# Side-chain replacements in a nanobody against RsfS

The target is the ribosomal silencing factor RsfS from Alphaproteobacteria.

Target sequence: MVDLVETSLDDDKAEDITVIALAGKSSIAEYMVIASGRSSRQVGAMADHLAEKLKALGLGVTVEGKAAGDWVLLDAGDVVVHLFRPEVRAFYNLEKMWGVAPPARAMAPSAGSFAPTPA

Starting nanobody, numbered sequentially along the chain: EVQLVESGGGLVQPGGSLRLSCAASGFHFIFYEMSWVRQAPGKGLEWIGRIDLGGTIYYNPSLKSLVTISRDNSKNTLYLQMNSLRAEDTATYYCARARLGAPGGIDALDIWGQGTTVTVSS

In silico complex, binder last:
């Protein structure tokens, strides 16, 4: 599921795709995925494409925030996806809420990357 | 369905305290900024404060000494503690959810509870 999400977002040219493993941290999902789009239109399109692909797998998907297009939340049960305009993402800094935990992939939580916004 | 239900209102004597609760359901509470707003009889809406996703609280400066906002994400509940209540604190108190990604202000609030009435009277 996470691989499908990452592939869909990458195909739509999402920026800064971050995957956070939530096991042991929160029961809302197994993974949280955060990514950026350059415009509200791109954010909306990424949300539409992703929702279609997840529904094709037989998953229930809820989508919130699509009308404004500056922050869209897709809830697919095991994975929750946040799509942001970059300035909105920086303001909310969801990575910080769980950014102390490594993601399922070894690279995402600052493993080989920087911490662009110190606490 | 998305719902906010306030409770804890009632009659309290001047100088007293009350704790209001707001139970949230039908959405992922942890991703939303939440606000308290009040409306005294015959008056407009007065924003009390908000709490963001990270737990940072922003208060109306004129009310900051009277109130404490908190949230319990494990119970999907928002709280308002009020102390040293006076007659002018008599109002209907509303819990409200901000639209995803819309910081601050009454215009950002998309889901409202029905309100709970607090009456401060001897």
């Amino acid at each position: 599921m996470v691989d499908l999400v990452e592939t869909s977002l990458d195909d739509d040219k999402a920026e800064d795709i971050t995957v956070i493993a939530l096991a042991g941290k929160s029961s809302i999902a197994e993974y949280m995925v955060i990514a950026s789009g350059r415009s509200s239109r791109q954010v909306g399109a990424m949300a539409d494409h992703l929702a279609e692909k997840l529904k094709a797998l037989g998953l229930g998907v809820t989508v919130e925030g699509k009308a404004a297009g500056d922050w869209v939340l897709l809830d697919a049960g095991d994975v929750v996806v946040h799509l942001f305009r970059p300035e909105v993402r920086a303001f909310y800094n969801l990575e910080k809420m769980w950014g102390v935990a490594p993601p399922a992939r070894a690279m995402a939580p600052s493993a080989g990357s920087f911490a662009p916004t110190p606490a | 369905e998305v719902q906010l239900v306030e409770s804890g209102g009632g009659l309290v004597q001047p100088g007293g305290s009350l704790r209001l609760s707001c139970a949230a359901s039908g959405f992922h509470f942890i991703f939303y900024e939440m606000s308290w707003v009040r409306q005294a009889p015959g008056k407009g809406l007065e924003w009390i404060g908000r709490i963001d996703l990270g737990g940072t609280i922003y208060y109306n400066p004129s009310l900051k000494s009277l109130v404490t906002i908190s949230r319990d994400n494990s119970k999907n509940t928002l709280y308002l503690q009020m102390n040293s209540l006076r007659a002018e604190d008599t109002a209907t108190y509303y819990c409200a959810r901000a639209r995803l990604g819309a910081p601050g202000g009454i215009d950002a609030l998309d889901i409202w509870g029905q309100g709970t009435t607090v009456t401060v009277s001897s």

All structures and binding effects here are computed rather than measured, and they may be mistaken.

## G101M

The first candidate puts methionine in place of Gly101 in the nanobody's CDR3, where glycine only grazes the target's Asp70, Trp71, Val88 and Tyr92. The calculation disfavors it relative to the starting design, which remains the baseline. No reliable pose emerges, but a long side chain plausibly lacks room so close to the target.

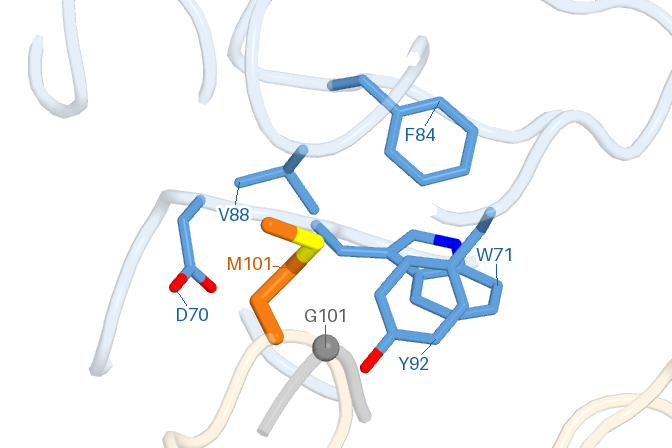
G101M laid onto the baseline pose, with the old residue gray, the new one orange, and target residues Asp70, Trp71, Phe84, Val88 and Tyr92 blue. These views use one predicted model apiece and draw its polar contacts as dashes; some don't hold up in repeat predictions, and the text doesn't count them.

## L100Y

Next door in CDR3, Leu100 rests against the target's Glu64, Trp71 and Leu73. Its replacement by tyrosine is disfavored, and the complex cannot be modelled with confidence. A rigid, hydroxyl-tipped ring may be too long for the space that leucine occupies.

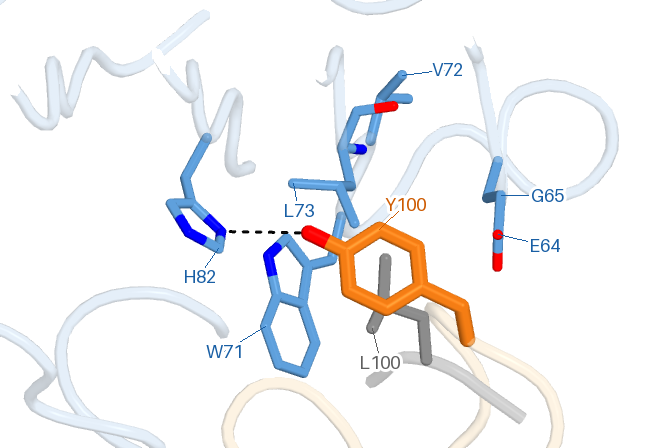
L100Y with target residues Glu64, Gly65, Trp71, Val72, Leu73 and His82.

## L100G

Glycine at the same position removes the side chain that meets the target's Glu64, Trp71 and Leu73. This too is disfavored by the calculation, with no dependable pose. Lost hydrophobic contact and a looser loop are likely costs. Taken with the tyrosine result, this suggests a preference for a medium-sized nonpolar residue.

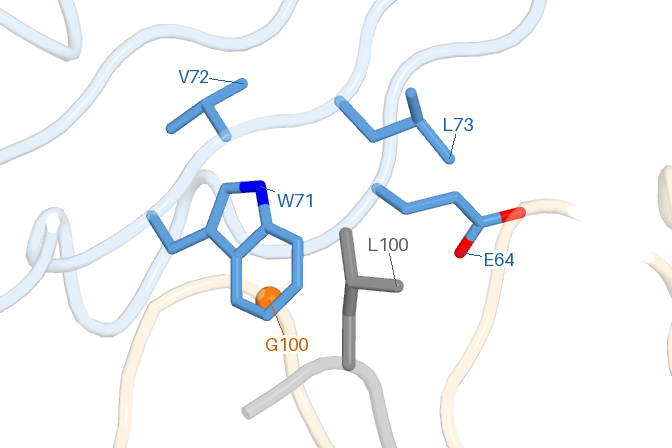
L100G with target residues Glu64, Trp71, Val72 and Leu73.

## H28Y

In CDR1, His28 lies against the target's Asp75 and hydrogen-bonds to it. With tyrosine here the calculation is essentially indifferent, so the baseline keeps histidine.

Tyr28 retains a hydrogen bond to Asp75 and also reaches the target's Ile28, Leu73 and Val80. Elsewhere, the backbone of nanobody Gly101 gains a hydrogen bond to target Tyr92. The contacts alone do not explain why these additions bring no benefit.

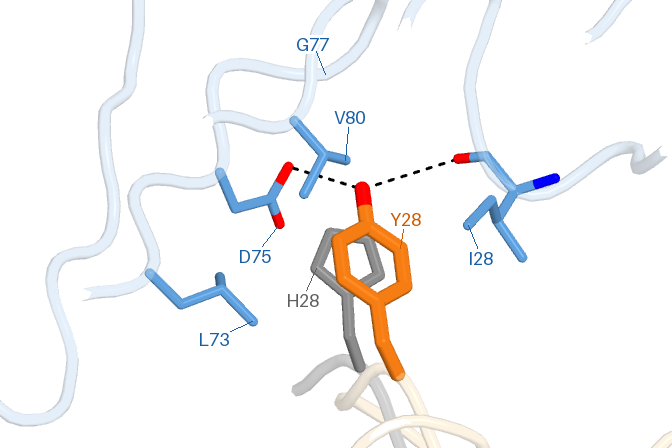
H28Y with target residues Ile28, Leu73, Asp75, Gly77 and Val80.

## G101V

Valine now replaces Gly101, the CDR3 residue that skims the target's Asp70, Trp71, Val88 and Tyr92. The candidate is disfavored, and its placement on the target is uncertain. Although shorter than methionine, valine branches right beside the backbone, so it could crowd the surface or restrict how the loop bends.

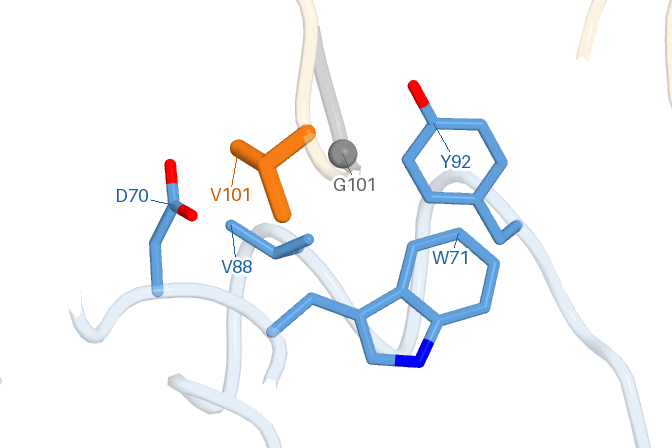
G101V laid onto the baseline pose, beside target residues Asp70, Trp71, Val88 and Tyr92.

## F31Q

This candidate puts glutamine at Phe31 of CDR1, whose ring nestles among the target's Ile28, Met32, Trp71, Leu73, His82, Leu94 and Trp98. The calculation disfavors the replacement and yields no trustworthy pose. A flexible amide would presumably fill this largely hydrophobic pocket poorly, while paying to shed its bound water.

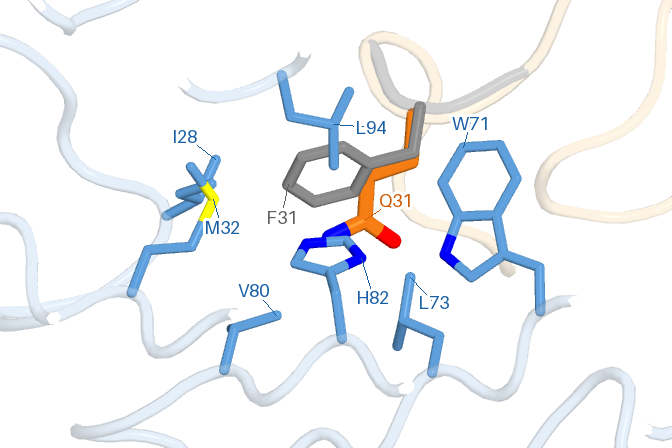
F31Q laid onto the baseline pose, among target residues including Ile28, Met32, Trp71, His82 and Leu94.

## F31H

Histidine at position 31 keeps an aromatic ring in the pocket where phenylalanine meets target Met32, Trp98 and their neighbors. It is also disfavored, again without a convincing model of the complex. Histidine is smaller and more polar, so a flat ring alone appears insufficient without phenylalanine's nonpolar bulk.

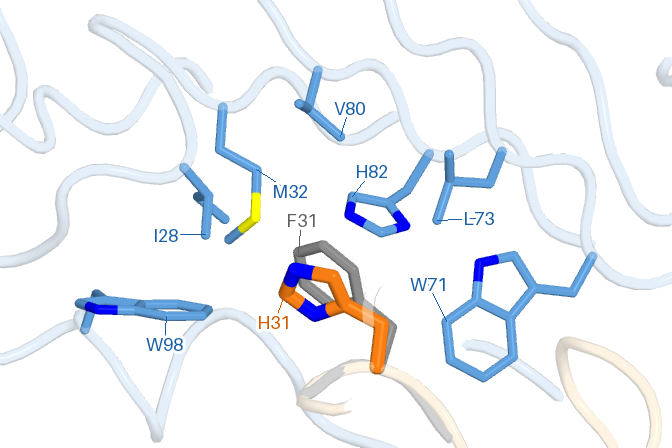
F31H laid onto the baseline pose, among target residues including Ile28, Met32, Trp71, His82 and Trp98.

## G101P

Proline takes the place of Gly101, at CDR3's glancing contact with target Asp70, Trp71, Val88 and Tyr92. The calculation disfavors it and leaves the pose unresolved. Since methionine, valine and proline all fare poorly, the loop probably depends on glycine's small size, its backbone freedom, or both.

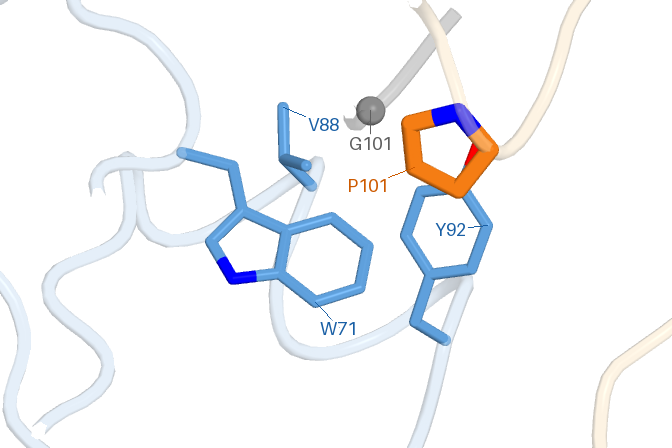
G101P laid onto the baseline pose, beside target residues Trp71, Val88 and Tyr92.

## R97Y

At the base of CDR3, Arg97 forms a salt bridge with the target's Glu64. Exchanging it for tyrosine is disfavored by the calculation. The model is too uncertain to show new contacts, but a neutral ring cannot supply the charge pairing, which is the likely loss.

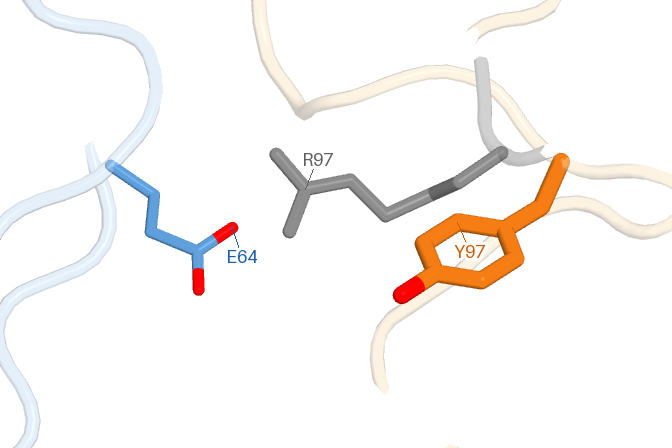
R97Y with target residue Glu64.

## G54Y

Gly54 in CDR2 has no consistent contact with the target, and this candidate makes it tyrosine. The calculation favors the replacement, which enters the baseline.

Tyr54 hydrogen-bonds to the backbone of the target's Tyr92 and Asn93 and leans on Met97. Nanobody His28 also picks up contact with target Ile28. The gain probably comes from extending the interface, since tyrosine offers both a polar group for exposed backbone and a ring for methionine to lie against.

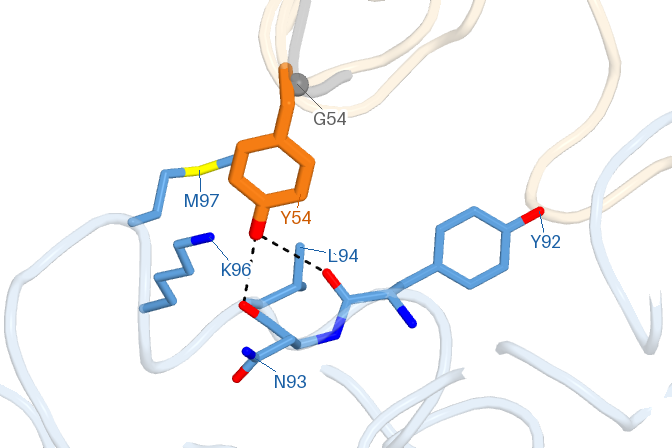
G54Y, with the previous nanobody laid onto the new pose, near target residues Tyr92, Asn93, Leu94, Lys96 and Met97.

## H28L

Leucine replaces His28 in CDR1, which now touches target Ile28 and hydrogen-bonds to Asp75. This candidate is favored, so Leu28 is carried forward alongside Tyr54.

Leucine gives up the hydrogen bond and settles against the target's Leu73, Asp75 and Val80. A compact hydrophobic fit seems to be worth more here than the polar link. Tyrosine reaches these residues too without benefit, albeit on an earlier baseline, so shape probably matters as well.

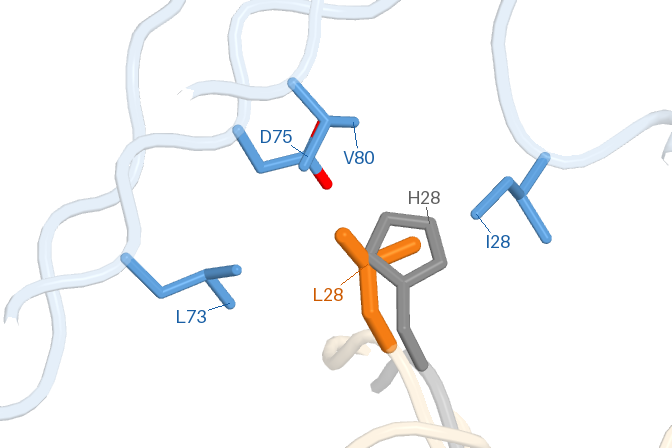
H28L with target residues Ile28, Leu73, Asp75 and Val80.

## Y32F

This replacement removes the hydroxyl from Tyr32 in CDR1. The tyrosine hydrogen-bonds to target Glu64 in the starting design, but in the current baseline it only brushes Glu64 and Leu73. Phenylalanine is favored by the calculation and joins the baseline.

Phe32 makes fuller contact with both target residues. A hydroxyl without a steady partner is costly to bury, and removing it may let the ring sit closer.

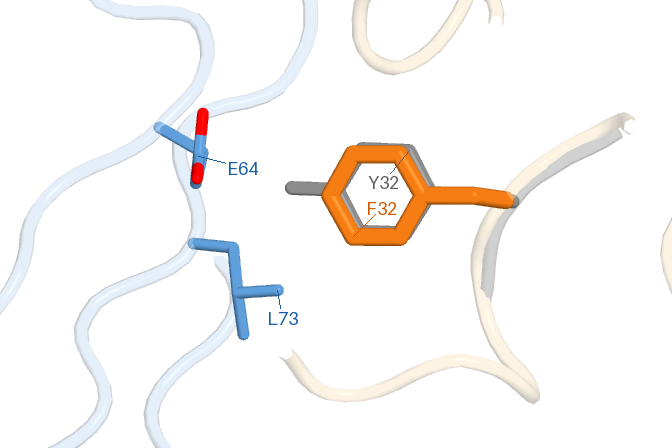
Y32F with target residues Glu64 and Leu73.

## L28F

Nanobody Leu28, seated against the target's Leu73, Asp75 and Val80, becomes phenylalanine. The calculation strongly disfavors this, and leucine stays.

Phe28 keeps those partners and adds target Ile28, but nanobody Phe32 loses its contact with Leu73. The larger ring may compete with Phe32 for that patch. Tyrosine's neutral result is compatible with this, because it is judged against histidine in a design without Phe32.

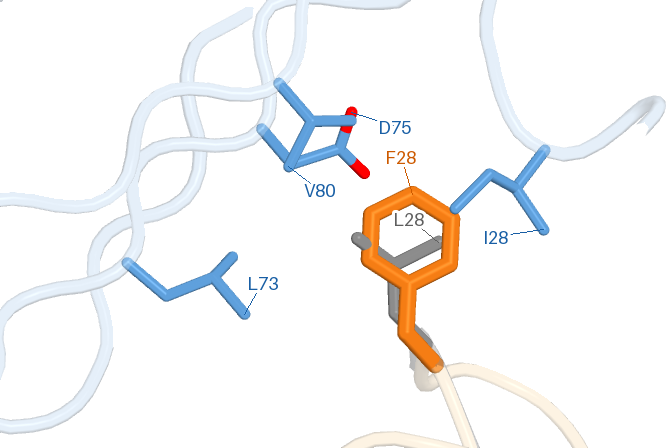
L28F with target residues Ile28, Leu73, Asp75 and Val80.

## L53E

In CDR2, glutamate replaces Leu53, whose partner in the baseline is the target's Tyr92. The candidate is heavily disfavored. Glu53 touches target Tyr92 and Met97, and the nanobody shifts its pose. The likely penalty is a carboxylate pressed against a mostly nonpolar surface with no compensating charge.

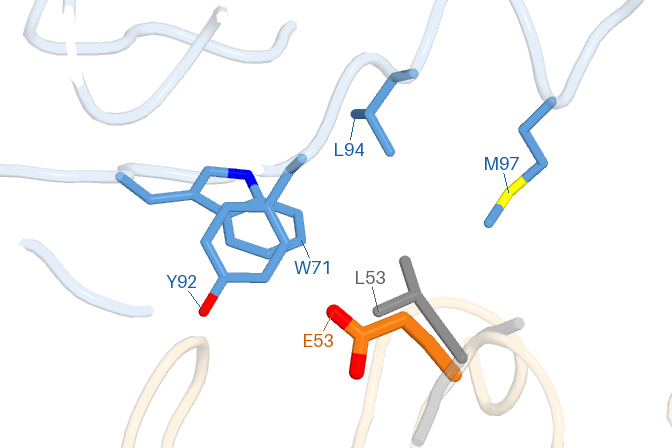
L53E with target residues Trp71, Tyr92, Leu94 and Met97.

## R97T

Threonine takes over from Arg97, the CDR3 salt-bridge partner of target Glu64. By a wide margin, the calculation disfavors it.

Thr97 makes no lasting contact with the target, and nanobody Leu100 loses its contact with target Val72. Nanobody Asp110 is no longer close to the like-charged Glu64, but any relief is evidently too small to compensate. As with tyrosine, the missing positive charge is the simplest explanation.

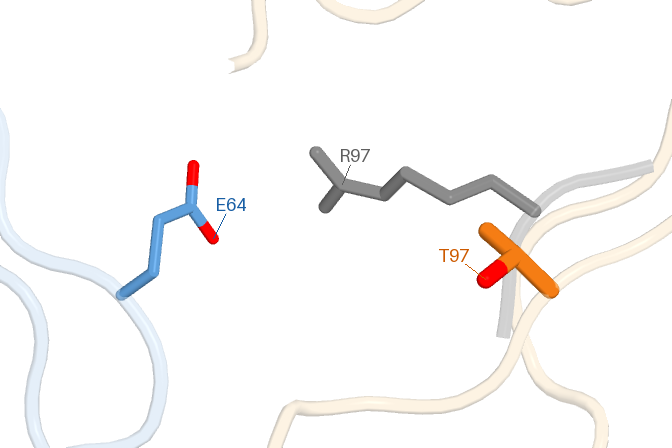
R97T with target residue Glu64.

## A108T

Ala108 in CDR3, which has no persistent target contact, becomes threonine. The calculation has no real preference, and alanine is retained. Thr108 likewise stays clear of the target, which probably explains the tolerance. Nanobody Leu53 gains contact with target Trp71, to no evident effect.

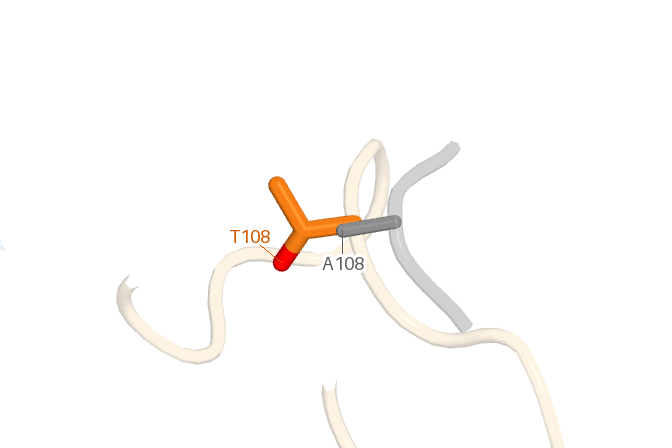
A108T, with no target residue near enough to be drawn.

## What RsfS wants from a binder

The best design of the series carries H28L, Y32F and G54Y. The calculation strongly favors it over the start, although its predicted interface is only moderately confident.

Final sequence: EVQLVESGGGLVQPGGSLRLSCAASGFLFIFFEMSWVRQAPGKGLEWIGRIDLYGTIYYNPSLKSLVTISRDNSKNTLYLQMNSLRAEDTATYYCARARLGAPGGIDALDIWGQGTTVTVSS

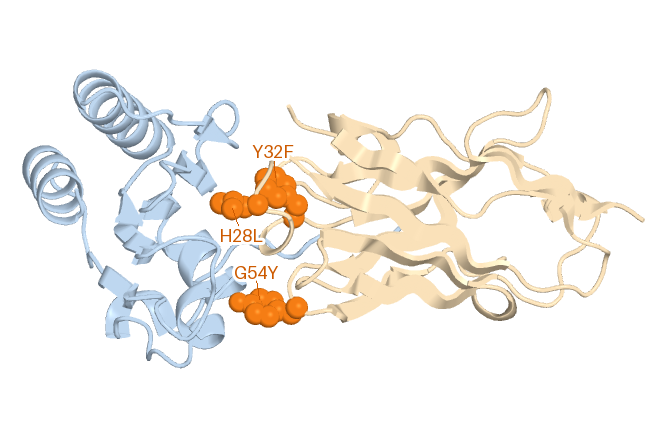
The whole final complex, with RsfS pale blue, the nanobody pale orange, and side chains that differ from the start as orange spheres.

The predictions favor a mostly hydrophobic CDR1. In the final model, Phe31 sits among the target's Ile28, Met32, His82 and Trp98, while Ile30, which is never varied, also covers target Ile28 and Trp98. Nanobody Leu28 and Phe32 share target Leu73, with a compact aliphatic side chain preferred at 28 and a ring without a hydroxyl at 32.

In CDR2, the preference is for nonpolar Leu53 against target Tyr92, and for Tyr54 reaching the backbone of Tyr92 and Asn93. CDR3 fares best with positively charged Arg97 opposite target Glu64, medium-sized Leu100 on the target strand from Trp71 to Leu73, and glycine at 101.

The predictions argue against polar residues at nanobody position 31, a negative charge at 53, losing the charge at 97, much larger or smaller residues at 100, added bulk at 101, and phenylalanine at 28 alongside Phe32. Touching more of the target does not by itself improve predicted binding, which appears to depend on each side chain suiting its patch and leaving room for its neighbors.